Tuning an antibody Fv against a DUF6894 family protein

A helix-borne tryptophan stands out on one face of the target, a DUF6894 family protein from Hyphomicrobiales. It belongs to a hydrophobic patch of leucines and phenylalanines, and an acidic loop lies nearby.

Target sequence: MPRYYFNLVRSGEILPDSEGVDAPDDAAARRAAGDVIEEFRTLLSSQEREWEGWQLEIVDETGRVVAIIPLPKDCS

Starting Fv: VH: EVQLVESGGGLVQPGGSLRLSCAASGYTFTDHHINWVRQAPGKGLEWVGWINTYNGATTYAADFKRRFTFSLDTSKSTAYLQMNSLRAEDTAVYYCAKKSKELLRFSNALDVWGQGTLVTVSS VL: DIQLTQSPSSLSASVGDRVTITCSASQDISFFLNWYQQKPGKAPKVLIYFASTLQSGVPSRFSGSGSGTDFTLTISSLQPEDFATYYCQQGYSSTPTFGQGTKVEIK

Co-folded model of the target and the binder:
């Protein structure tokens, strides 16, 4: 099963996901990332300023960027 | 039900060798690195390094990379720490630990720990 | 690499006291700071992740705050079971580092 990595990125900075997650294809990886984004939205609503400018970068095992998704700031 | 269990600690003379084991259960072994952390008596926590259980890649803290070697037996869901040229200062409880999946993964906290195994290096 | 300095190294307090422990990072680590409690003979347990988020099951008397380089763990009313050593740990880099620990003794 292919492995995808969900890096946290902001201007000039990458915090790599060293472990990754298994997903069968890009569409499944995007759905898994959507679940992560929803958890960030729920958990970190009180820390909104701390997440400003952060994005979730999905890459495959070859380093190909599948998507870059902004972390939510306003969950209302 | 997620568990890590260390074993292989004991008394060893300076200059000796010892191999520690970390048996994992209750999760997919290849999903998480196995981290090694040690704690000398009365002292703080010291990260030794990790092994990537998916591809076998290793990262060691600088003080350990020449004397300590990580390895895996994925068929047994077990990680190993080979310690060579042991010194009195290596006396410590040795833990294996991993990140939790999902939310805590991004925190890089080590949320699952074994109970540790004591290594005593003494003449 | 990223150094974490805790203060104080140890303290004695009475049951019911408010206890404050600080952790200072050698560089900006945003809010990627975790707090652990370790009781004698036991492995550490995570109390707080992301500077201020309580782990499930942790009593609400524990709280964390801070971002950037300066972080605080607070116990609002110390209980006998809170006698332990507390560690901060940065999660900003892939190579975690720990503070030196703060031992809390019940007076």
């Amino acid at each position: 099963m292919p492995r995808y990595y969900f890096n946290l990125v902001r201007s000039g900075e990458i915090l790599p996901d060293s472990e990754g997650v298994d997903a069968p294809d890009d569409a499944a990886a995007r759905r898994a990332a959507g679940d992560v984004i929803e958890e960030f939205r729920t958990l970190l609503s009180s820390q909104e300023r701390e997440w400003e400018g952060w994005q979730l970068e999905i890459v495959d095992e070859t380093g190909r960027v599948v998507a870059i998704i902004p972390l939510p700031k306003d969950c209302s | 039900e997620v568990q890590l269990v260390e074993s292989g600690g004991g008394l060893v003379q300076p200059g000796g060798s010892l191999r520690l084991s970390c048996a994992a259960s209750g999760y997919t072994f290849t999903d998480h690195h196995i981290n090694w952390v040690r704690q000398a008596p009365g002292k703080g926590l010291e990260w030794v390094g990790w092994i990537n259980t998916y591809n076998g890649a290793t990262t060691y803290a600088a003080d350990f990379k020449r004397r300590f070697t990580f390895s895996l037996d994925t068929s047994k869901s077990t990680a190993y720490l080979q310690m060579n040229s042991l010194r009195a200062e290596d006396t410590a409880v040795y833990y294996c630990a991993k990140k939790s999946k999902e939310l805590l993964r991004f925190s890089n906290a080590l949320d699952v720990w074994g109970q540790g195994t004591l290594v005593t290096v003494s003449s | 690499d990223i150094q974490l300095t805790q203060s104080p190294s140890s303290l004695s307090a009475s049951v019911g006291d408010r206890v404050t422990i600080t952790c200072s990072a050698s560089q900006d680590i945003s809010f990627f700071l975790n707090w652990y409690q370790q009781k004698p003979g036991k492995a550490p347990k995570v109390l707080i992740y992301f500077a201020s988020t309580l782990q499930s099951g942790v009593p609400s008397r524990f709280s964390g705050s801070g971002s950037g380089t300066d972080f605080t763990l607070t116990i609002s009313s110390l209980q006998p079971e809170d006698f332990a050593t507390y560690y901060c740990q940065q999660g900003y880099s892939s190579t975690p580092t720990f503070g030196q620990g703060t031992k809390v003794e019940i007076k």

All structures and binding effects described here are computed, not measured. Binder residues are marked HC for the heavy chain or LC for the light chain, and unmarked residues belong to the target. Numbering is sequential along each chain. Each round alters the best design so far, the incumbent, and is judged against it.

At the start, CDR-H1 and CDR-H2 meet the polar surface around Arg3, Ser18 and Glu19. CDR-H3 reaches both Asp17 and the hydrophobic patch, while light-chain phenylalanines gather around Trp51.

Round 1 tries HC His32Gln + HC Phe106Val + LC Tyr49Leu, and predicted affinity decreases sharply. In CDR-H3, HC Phe106 lies against Phe6, Leu8, Val36, Phe40 and Leu56, whereas the smaller valine reaches only Leu8. In CDR-H1, HC Gln32 still touches Glu19 but loses the histidine's hydrogen bond, and hydrogen bonds to Arg3 and Glu61 vanish elsewhere. Framework position LC 49 has no lasting contact either way. Lost hydrophobic packing is a likely cause, though no change is isolated.

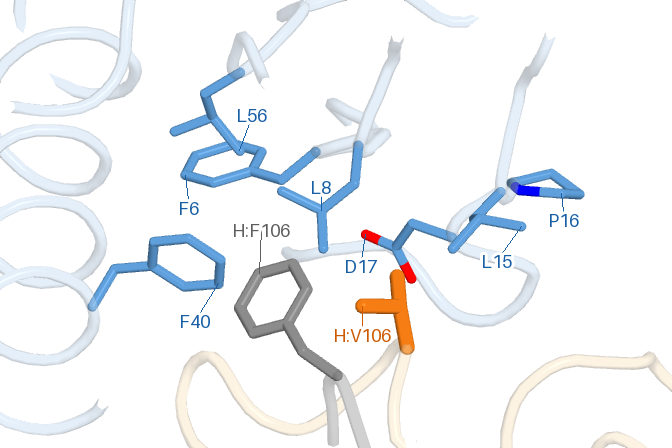
HC Phe106Val near Phe6, Leu8, Phe40 and Leu56, with the old side chain gray, the new one orange and target residues blue. These views use one predicted model apiece and draw its polar contacts as dashes; only those that persist from model to model count as bonds in the text.

Round 2 combines HC Thr30Ile + HC Asp31Thr + LC Tyr49Leu, which is expected to hurt badly. In the incumbent's CDR-H1, HC Thr30 makes a backbone hydrogen bond to Arg3, and HC Asp31 forms a salt bridge with it. Neutral threonine cannot replace that charge pair, but the variant cannot be placed reliably on the target, so the cause remains uncertain.

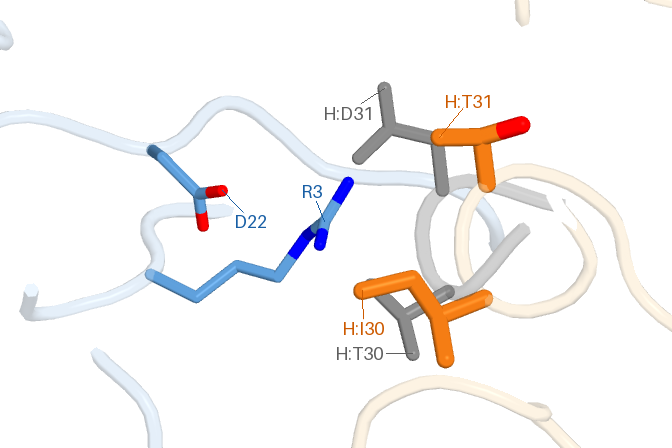
HC Thr30Ile and HC Asp31Thr beside Arg3 and Asp22.

In round 3, HC His32Tyr + HC Phe106Val + LC Phe31Ile is expected to reduce affinity greatly. The original residues engage Glu19, the hydrophobic patch and, from CDR-L1, Glu50 and Trp51. No dependable complex emerges for their replacements. Valine at HC 106 has now appeared in two steep losses, which casts suspicion on it without proving it responsible.

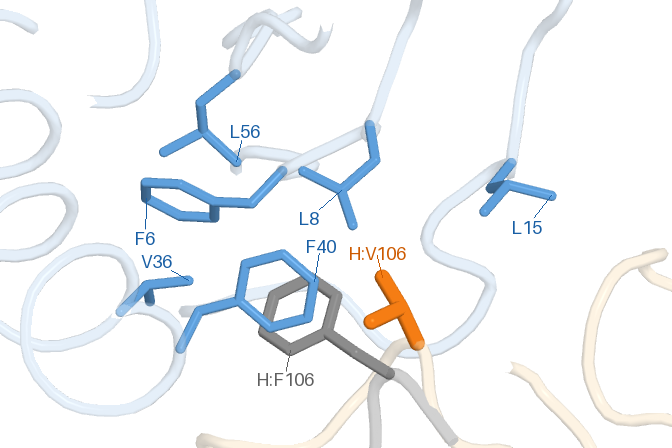
HC Phe106Val among Phe6, Leu8, Val36, Phe40 and Leu56.

Round 4 makes the single change HC His33Asn, and predicted affinity increases. This CDR-H1 asparagine keeps the hydrogen bond to Ser18 and the backbone hydrogen bond and packing with Glu19, but gives up the histidine's packing against Ser18. HC Trp50 now rests on that serine, and HC Asn52 bonds to its backbone. A smaller polar side chain apparently lets its neighbours close in on the loop. This design becomes the incumbent.

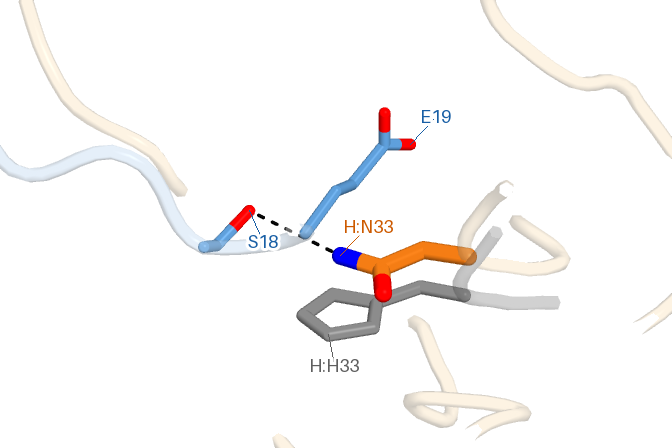
HC His33Asn next to Ser18 and Glu19.

Round 5 brings HC Tyr54Val + HC Arg105Gly + LC Phe50Thr, with a large decrease in predicted affinity. In the incumbent, HC Tyr54 of CDR-H2 lies against Arg3 and hydrogen-bonds to Glu61. HC Arg105 of CDR-H3 pairs with Asp17 and bonds to the Gly20 backbone, while LC Phe50 of CDR-L2 covers Leu43 and Trp51. Shortening all three plausibly removes support across the site, although the new arrangement is too uncertain to read.

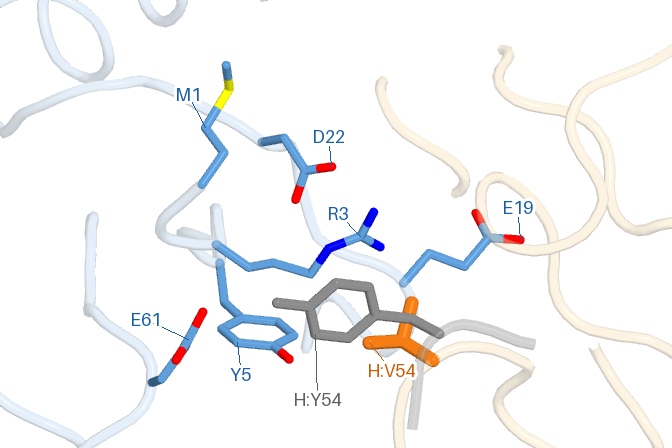
HC Tyr54Val with Arg3, Tyr5 and Glu61.

Round 6 tests HC Tyr54Lys + HC Lys99Thr + LC Phe50Gly, which is also expected to hurt severely. Lysine brings a positive charge to a position facing Arg3, glycine removes the ring that covers Leu43 and Trp51, and threonine shortens the CDR-H3 side chain lying along Glu19. Any of these could matter, and there is no trustworthy bound structure to decide among them.

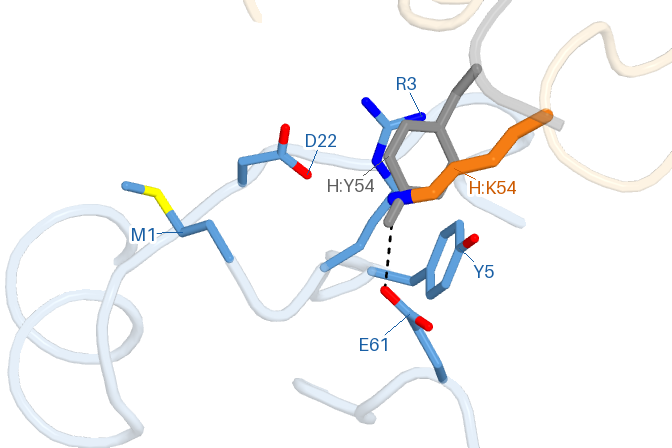
HC Tyr54Lys near Arg3, Asp22 and Glu61.

In round 7, HC Ser100Gly + HC Glu102Met + LC Phe31Met is expected to enhance affinity. In CDR-H3, HC Glu102 only grazes Glu39, whereas methionine settles against both Asp35 and Glu39. A flexible, neutral side chain probably suits this acidic stretch of helix better than another carboxylate. LC Met31 keeps Glu50 and Trp51 and trades Trp54 for Gln47, while HC 100 has no stable contact before or after. Elsewhere, HC Arg105 gains packing with Gly20, and LC Phe32 with Trp51. The credit cannot be divided, and all three changes carry forward.

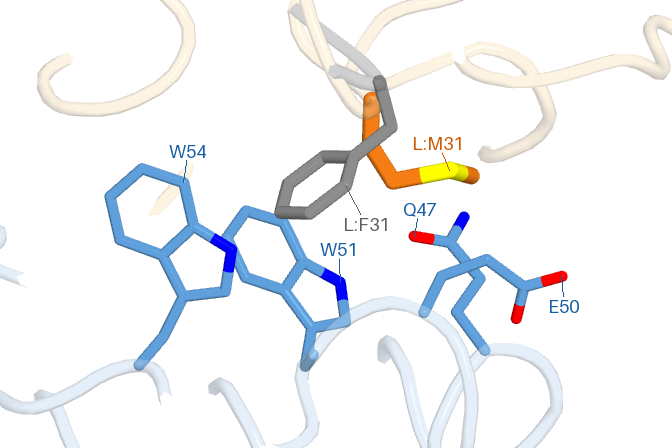
LC Phe31Met alongside Gln47, Glu50, Trp51 and Trp54.

Round 8 introduces HC Phe106Tyr + LC Asp28His + LC Ser30Leu, and predicted affinity decreases. The tyrosine adds a hydrogen bond to the Phe6 backbone but loses Leu56. In CDR-L1, LC His28 drops a faint contact with Arg10, and LC Leu30 gains packing against Trp54. Meanwhile LC Phe32 loses Leu8 and Trp54, and HC Arg105 no longer lies against Gly20. The new contacts may cost more in existing packing than they return.

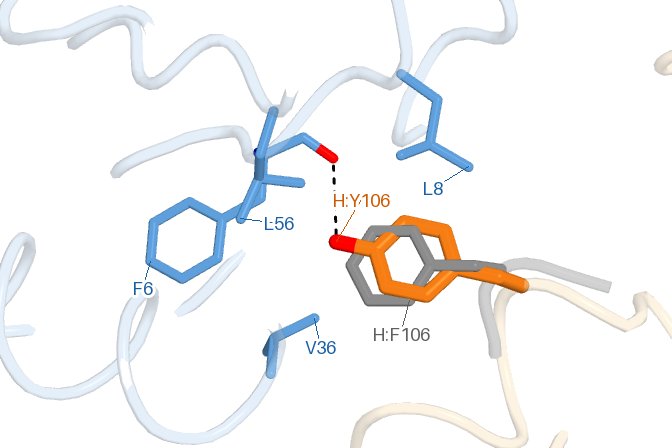
HC Phe106Tyr amid Phe6, Leu8, Val36 and Leu56.

With HC Thr30Ile + LC Thr53Asp + LC Tyr92Val in round 9, predicted affinity decreases steeply. LC Tyr92 of CDR-L3 hydrogen-bonds to Glu13 and rests on Glu13 and Leu15, but valine retains only Leu15. HC Ile30 preserves the backbone bond to Arg3, and LC Asp53 in CDR-L2 skims Leu43 and Gln47 as threonine does. Elsewhere, LC Ser67 gains a bond to Glu50, and HC Arg105 loses its Gly20 packing. Losing the hold on Glu13 is one reasonable explanation.

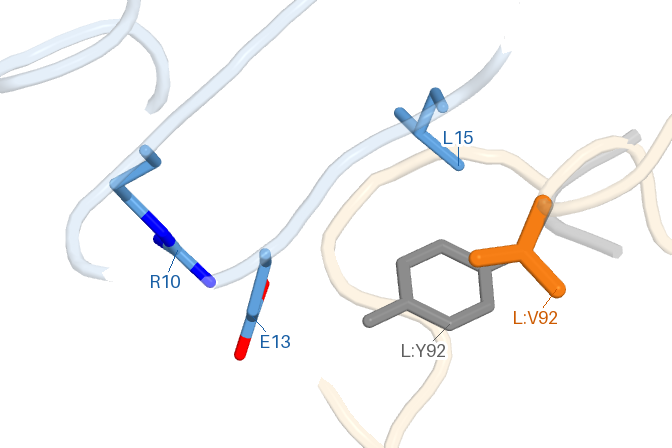
LC Tyr92Val beside Arg10, Glu13 and Leu15.

Round 10 tries HC His32Asn alone, leaving predicted affinity essentially unchanged. Asparagine keeps the hydrogen bond to Glu19 and also lies against it, suggesting that either polar side chain can do this job. The incumbent keeps its histidine.

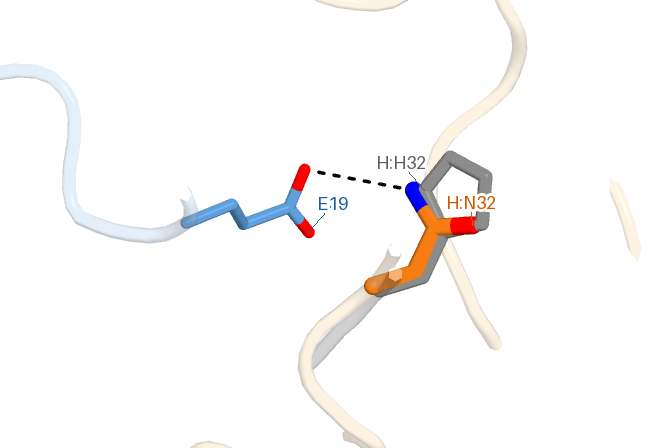
HC His32Asn next to Glu19.

Round 11 makes HC Asp31Trp, which is expected to reduce affinity. In this incumbent, HC Asp31 no longer shows its salt bridge to Arg3 and sits near the like-charged Asp22. Tryptophan replaces that repulsion with a hydrogen bond to Asp22. The exchange looks favorable, so the contacts do not explain the loss.

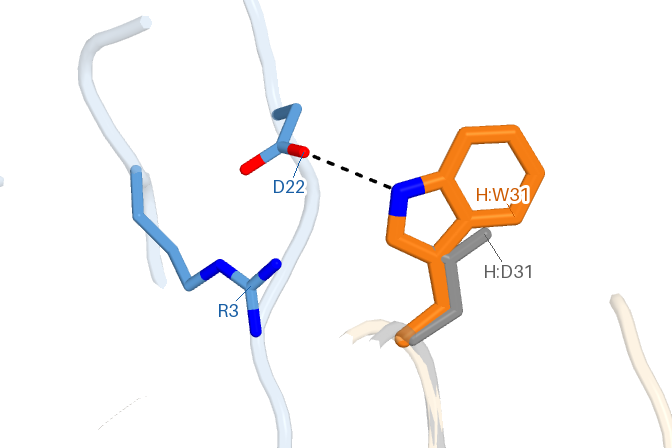
HC Asp31Trp with Arg3 and Asp22.

Round 12 joins HC Asp31Asn + HC Asn52His + LC Phe32Ile, a set expected to hurt greatly. LC Phe32 of CDR-L1 spans Leu8, Leu15, Trp51 and Trp54, whereas isoleucine reaches only Leu15. HC Asn31 makes only glancing contacts. In CDR-H2, HC His52 keeps the bond to the Ser18 backbone and adds packing and a backbone bond with Glu19, as neighbouring bonds to Ser18 rearrange. These polar gains seem unable to offset the missing aromatic ring.

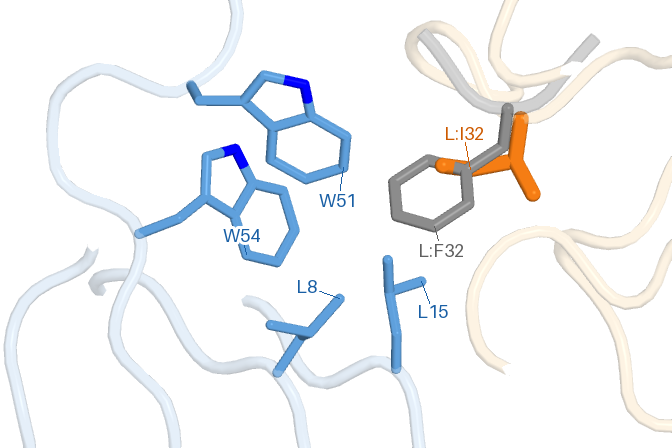
LC Phe32Ile among Leu8, Leu15, Trp51 and Trp54.

In round 13, HC Lys101Glu + LC Thr53Arg + LC Pro96Tyr is expected to help. Where LC Thr53 merely brushes the helix, the longer arginine hydrogen-bonds to Thr42 and lies along Thr42 and Leu43. HC 101 in CDR-H3 and LC 96 in CDR-L3 make no persistent target contact in either form. The arginine's reach is the visible gain, but the other two could contribute by shaping their loops. All three pass into the new incumbent.

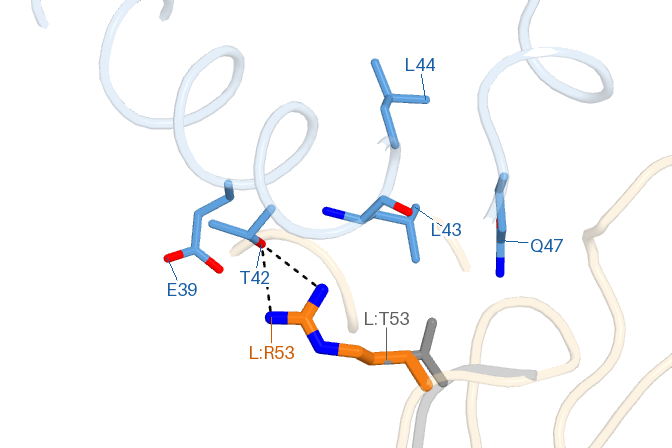
LC Thr53Arg near Glu39, Thr42, Leu43 and Gln47.

Round 14 applies HC Leu103Ile + HC Arg105Tyr + LC Tyr92Ile, and predicted affinity decreases drastically. HC Leu103 of CDR-H3 fits against Glu39, Phe40 and Leu43, HC Arg105 now forms salt bridges with both Asp17 and Glu19, and LC Tyr92 holds Glu13. The variant lacks both that positive charge and the hydroxyl at LC 92, which may explain the loss, although its binding geometry is unresolved.

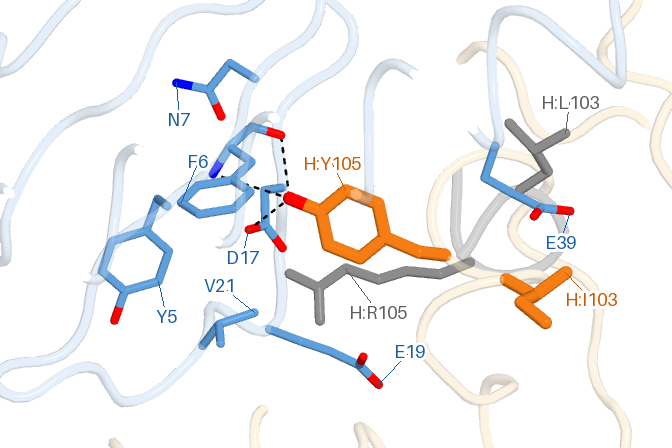
HC Arg105Tyr and HC Leu103Ile with Phe6, Asp17, Glu19 and Glu39.

Round 15 tests HC Arg105Leu by itself, which is expected to reduce affinity greatly. Leucine's side chain can form neither the salt bridges to Asp17 and Glu19 nor the hydrogen bond to the Gly20 backbone, and no reliable complex is predicted. The loss here traces to a single change. Together with the glycine and tyrosine variants, it suggests that the acidic loop needs a positively charged hydrogen-bond donor.

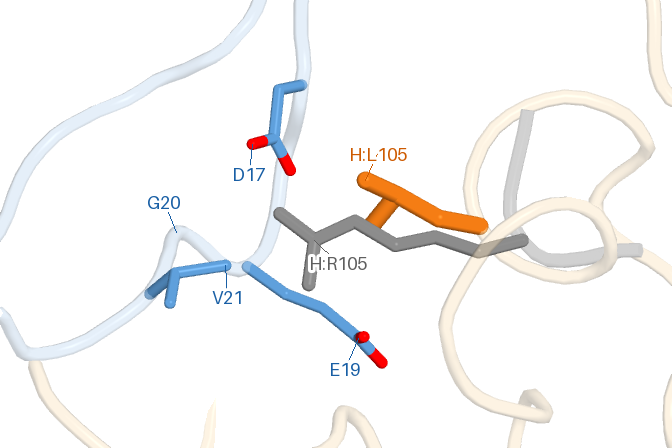
HC Arg105Leu beside Asp17, Glu19, Gly20 and Val21.

The best design overall is the incumbent from round 13, with predicted affinity far above the start and a confidently modelled interface. It carries HC His33Asn + HC Ser100Gly + HC Lys101Glu + HC Glu102Met + LC Phe31Met + LC Thr53Arg + LC Pro96Tyr.

Final Fv: VH: EVQLVESGGGLVQPGGSLRLSCAASGYTFTDHNINWVRQAPGKGLEWVGWINTYNGATTYAADFKRRFTFSLDTSKSTAYLQMNSLRAEDTAVYYCAKKGEMLLRFSNALDVWGQGTLVTVSS VL: DIQLTQSPSSLSASVGDRVTITCSASQDISMFLNWYQQKPGKAPKVLIYFASRLQSGVPSRFSGSGSGTDFTLTISSLQPEDFATYYCQQGYSSTYTFGQGTKVEIK

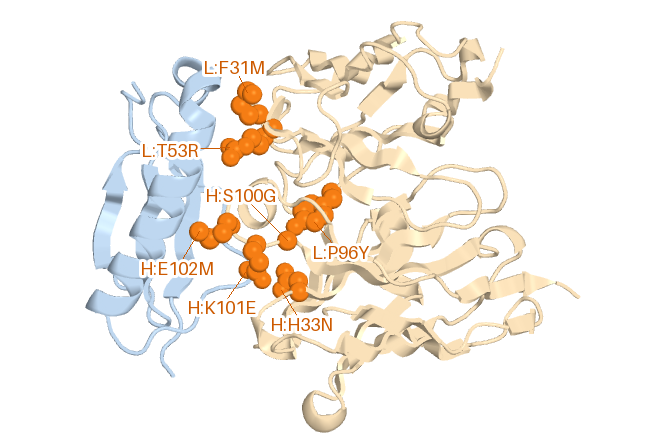
The whole final complex, with the target pale blue, the binder pale orange and side chains that differ from the start shown as orange spheres.

Against this target, the predictions favor a binder that engages the acidic loop and the hydrophobic patch together. At the loop, they favor arginine at HC 105 for Asp17 and Glu19, a compact asparagine at HC 33, and histidine or asparagine at HC 32. Single changes support each of these preferences.

Evidence elsewhere comes from combined changes and is less direct. It favors phenylalanines at HC 106, LC 32 and LC 50 to cover the patch from Phe6 and Leu8 to Trp51, with tyrosines at HC 54 and LC 92 to hydrogen-bond to Glu61 and Glu13. Along the helical surface, it favors leucine at HC 103 and long, flexible side chains nearby: methionine at HC 102 and LC 31, and arginine at LC 53. The predictions argue against removing the charge at HC 105, shrinking those five aromatic residues, or placing tryptophan at HC 31, and they do not reward extra hydrogen bonds that come at the cost of established packing.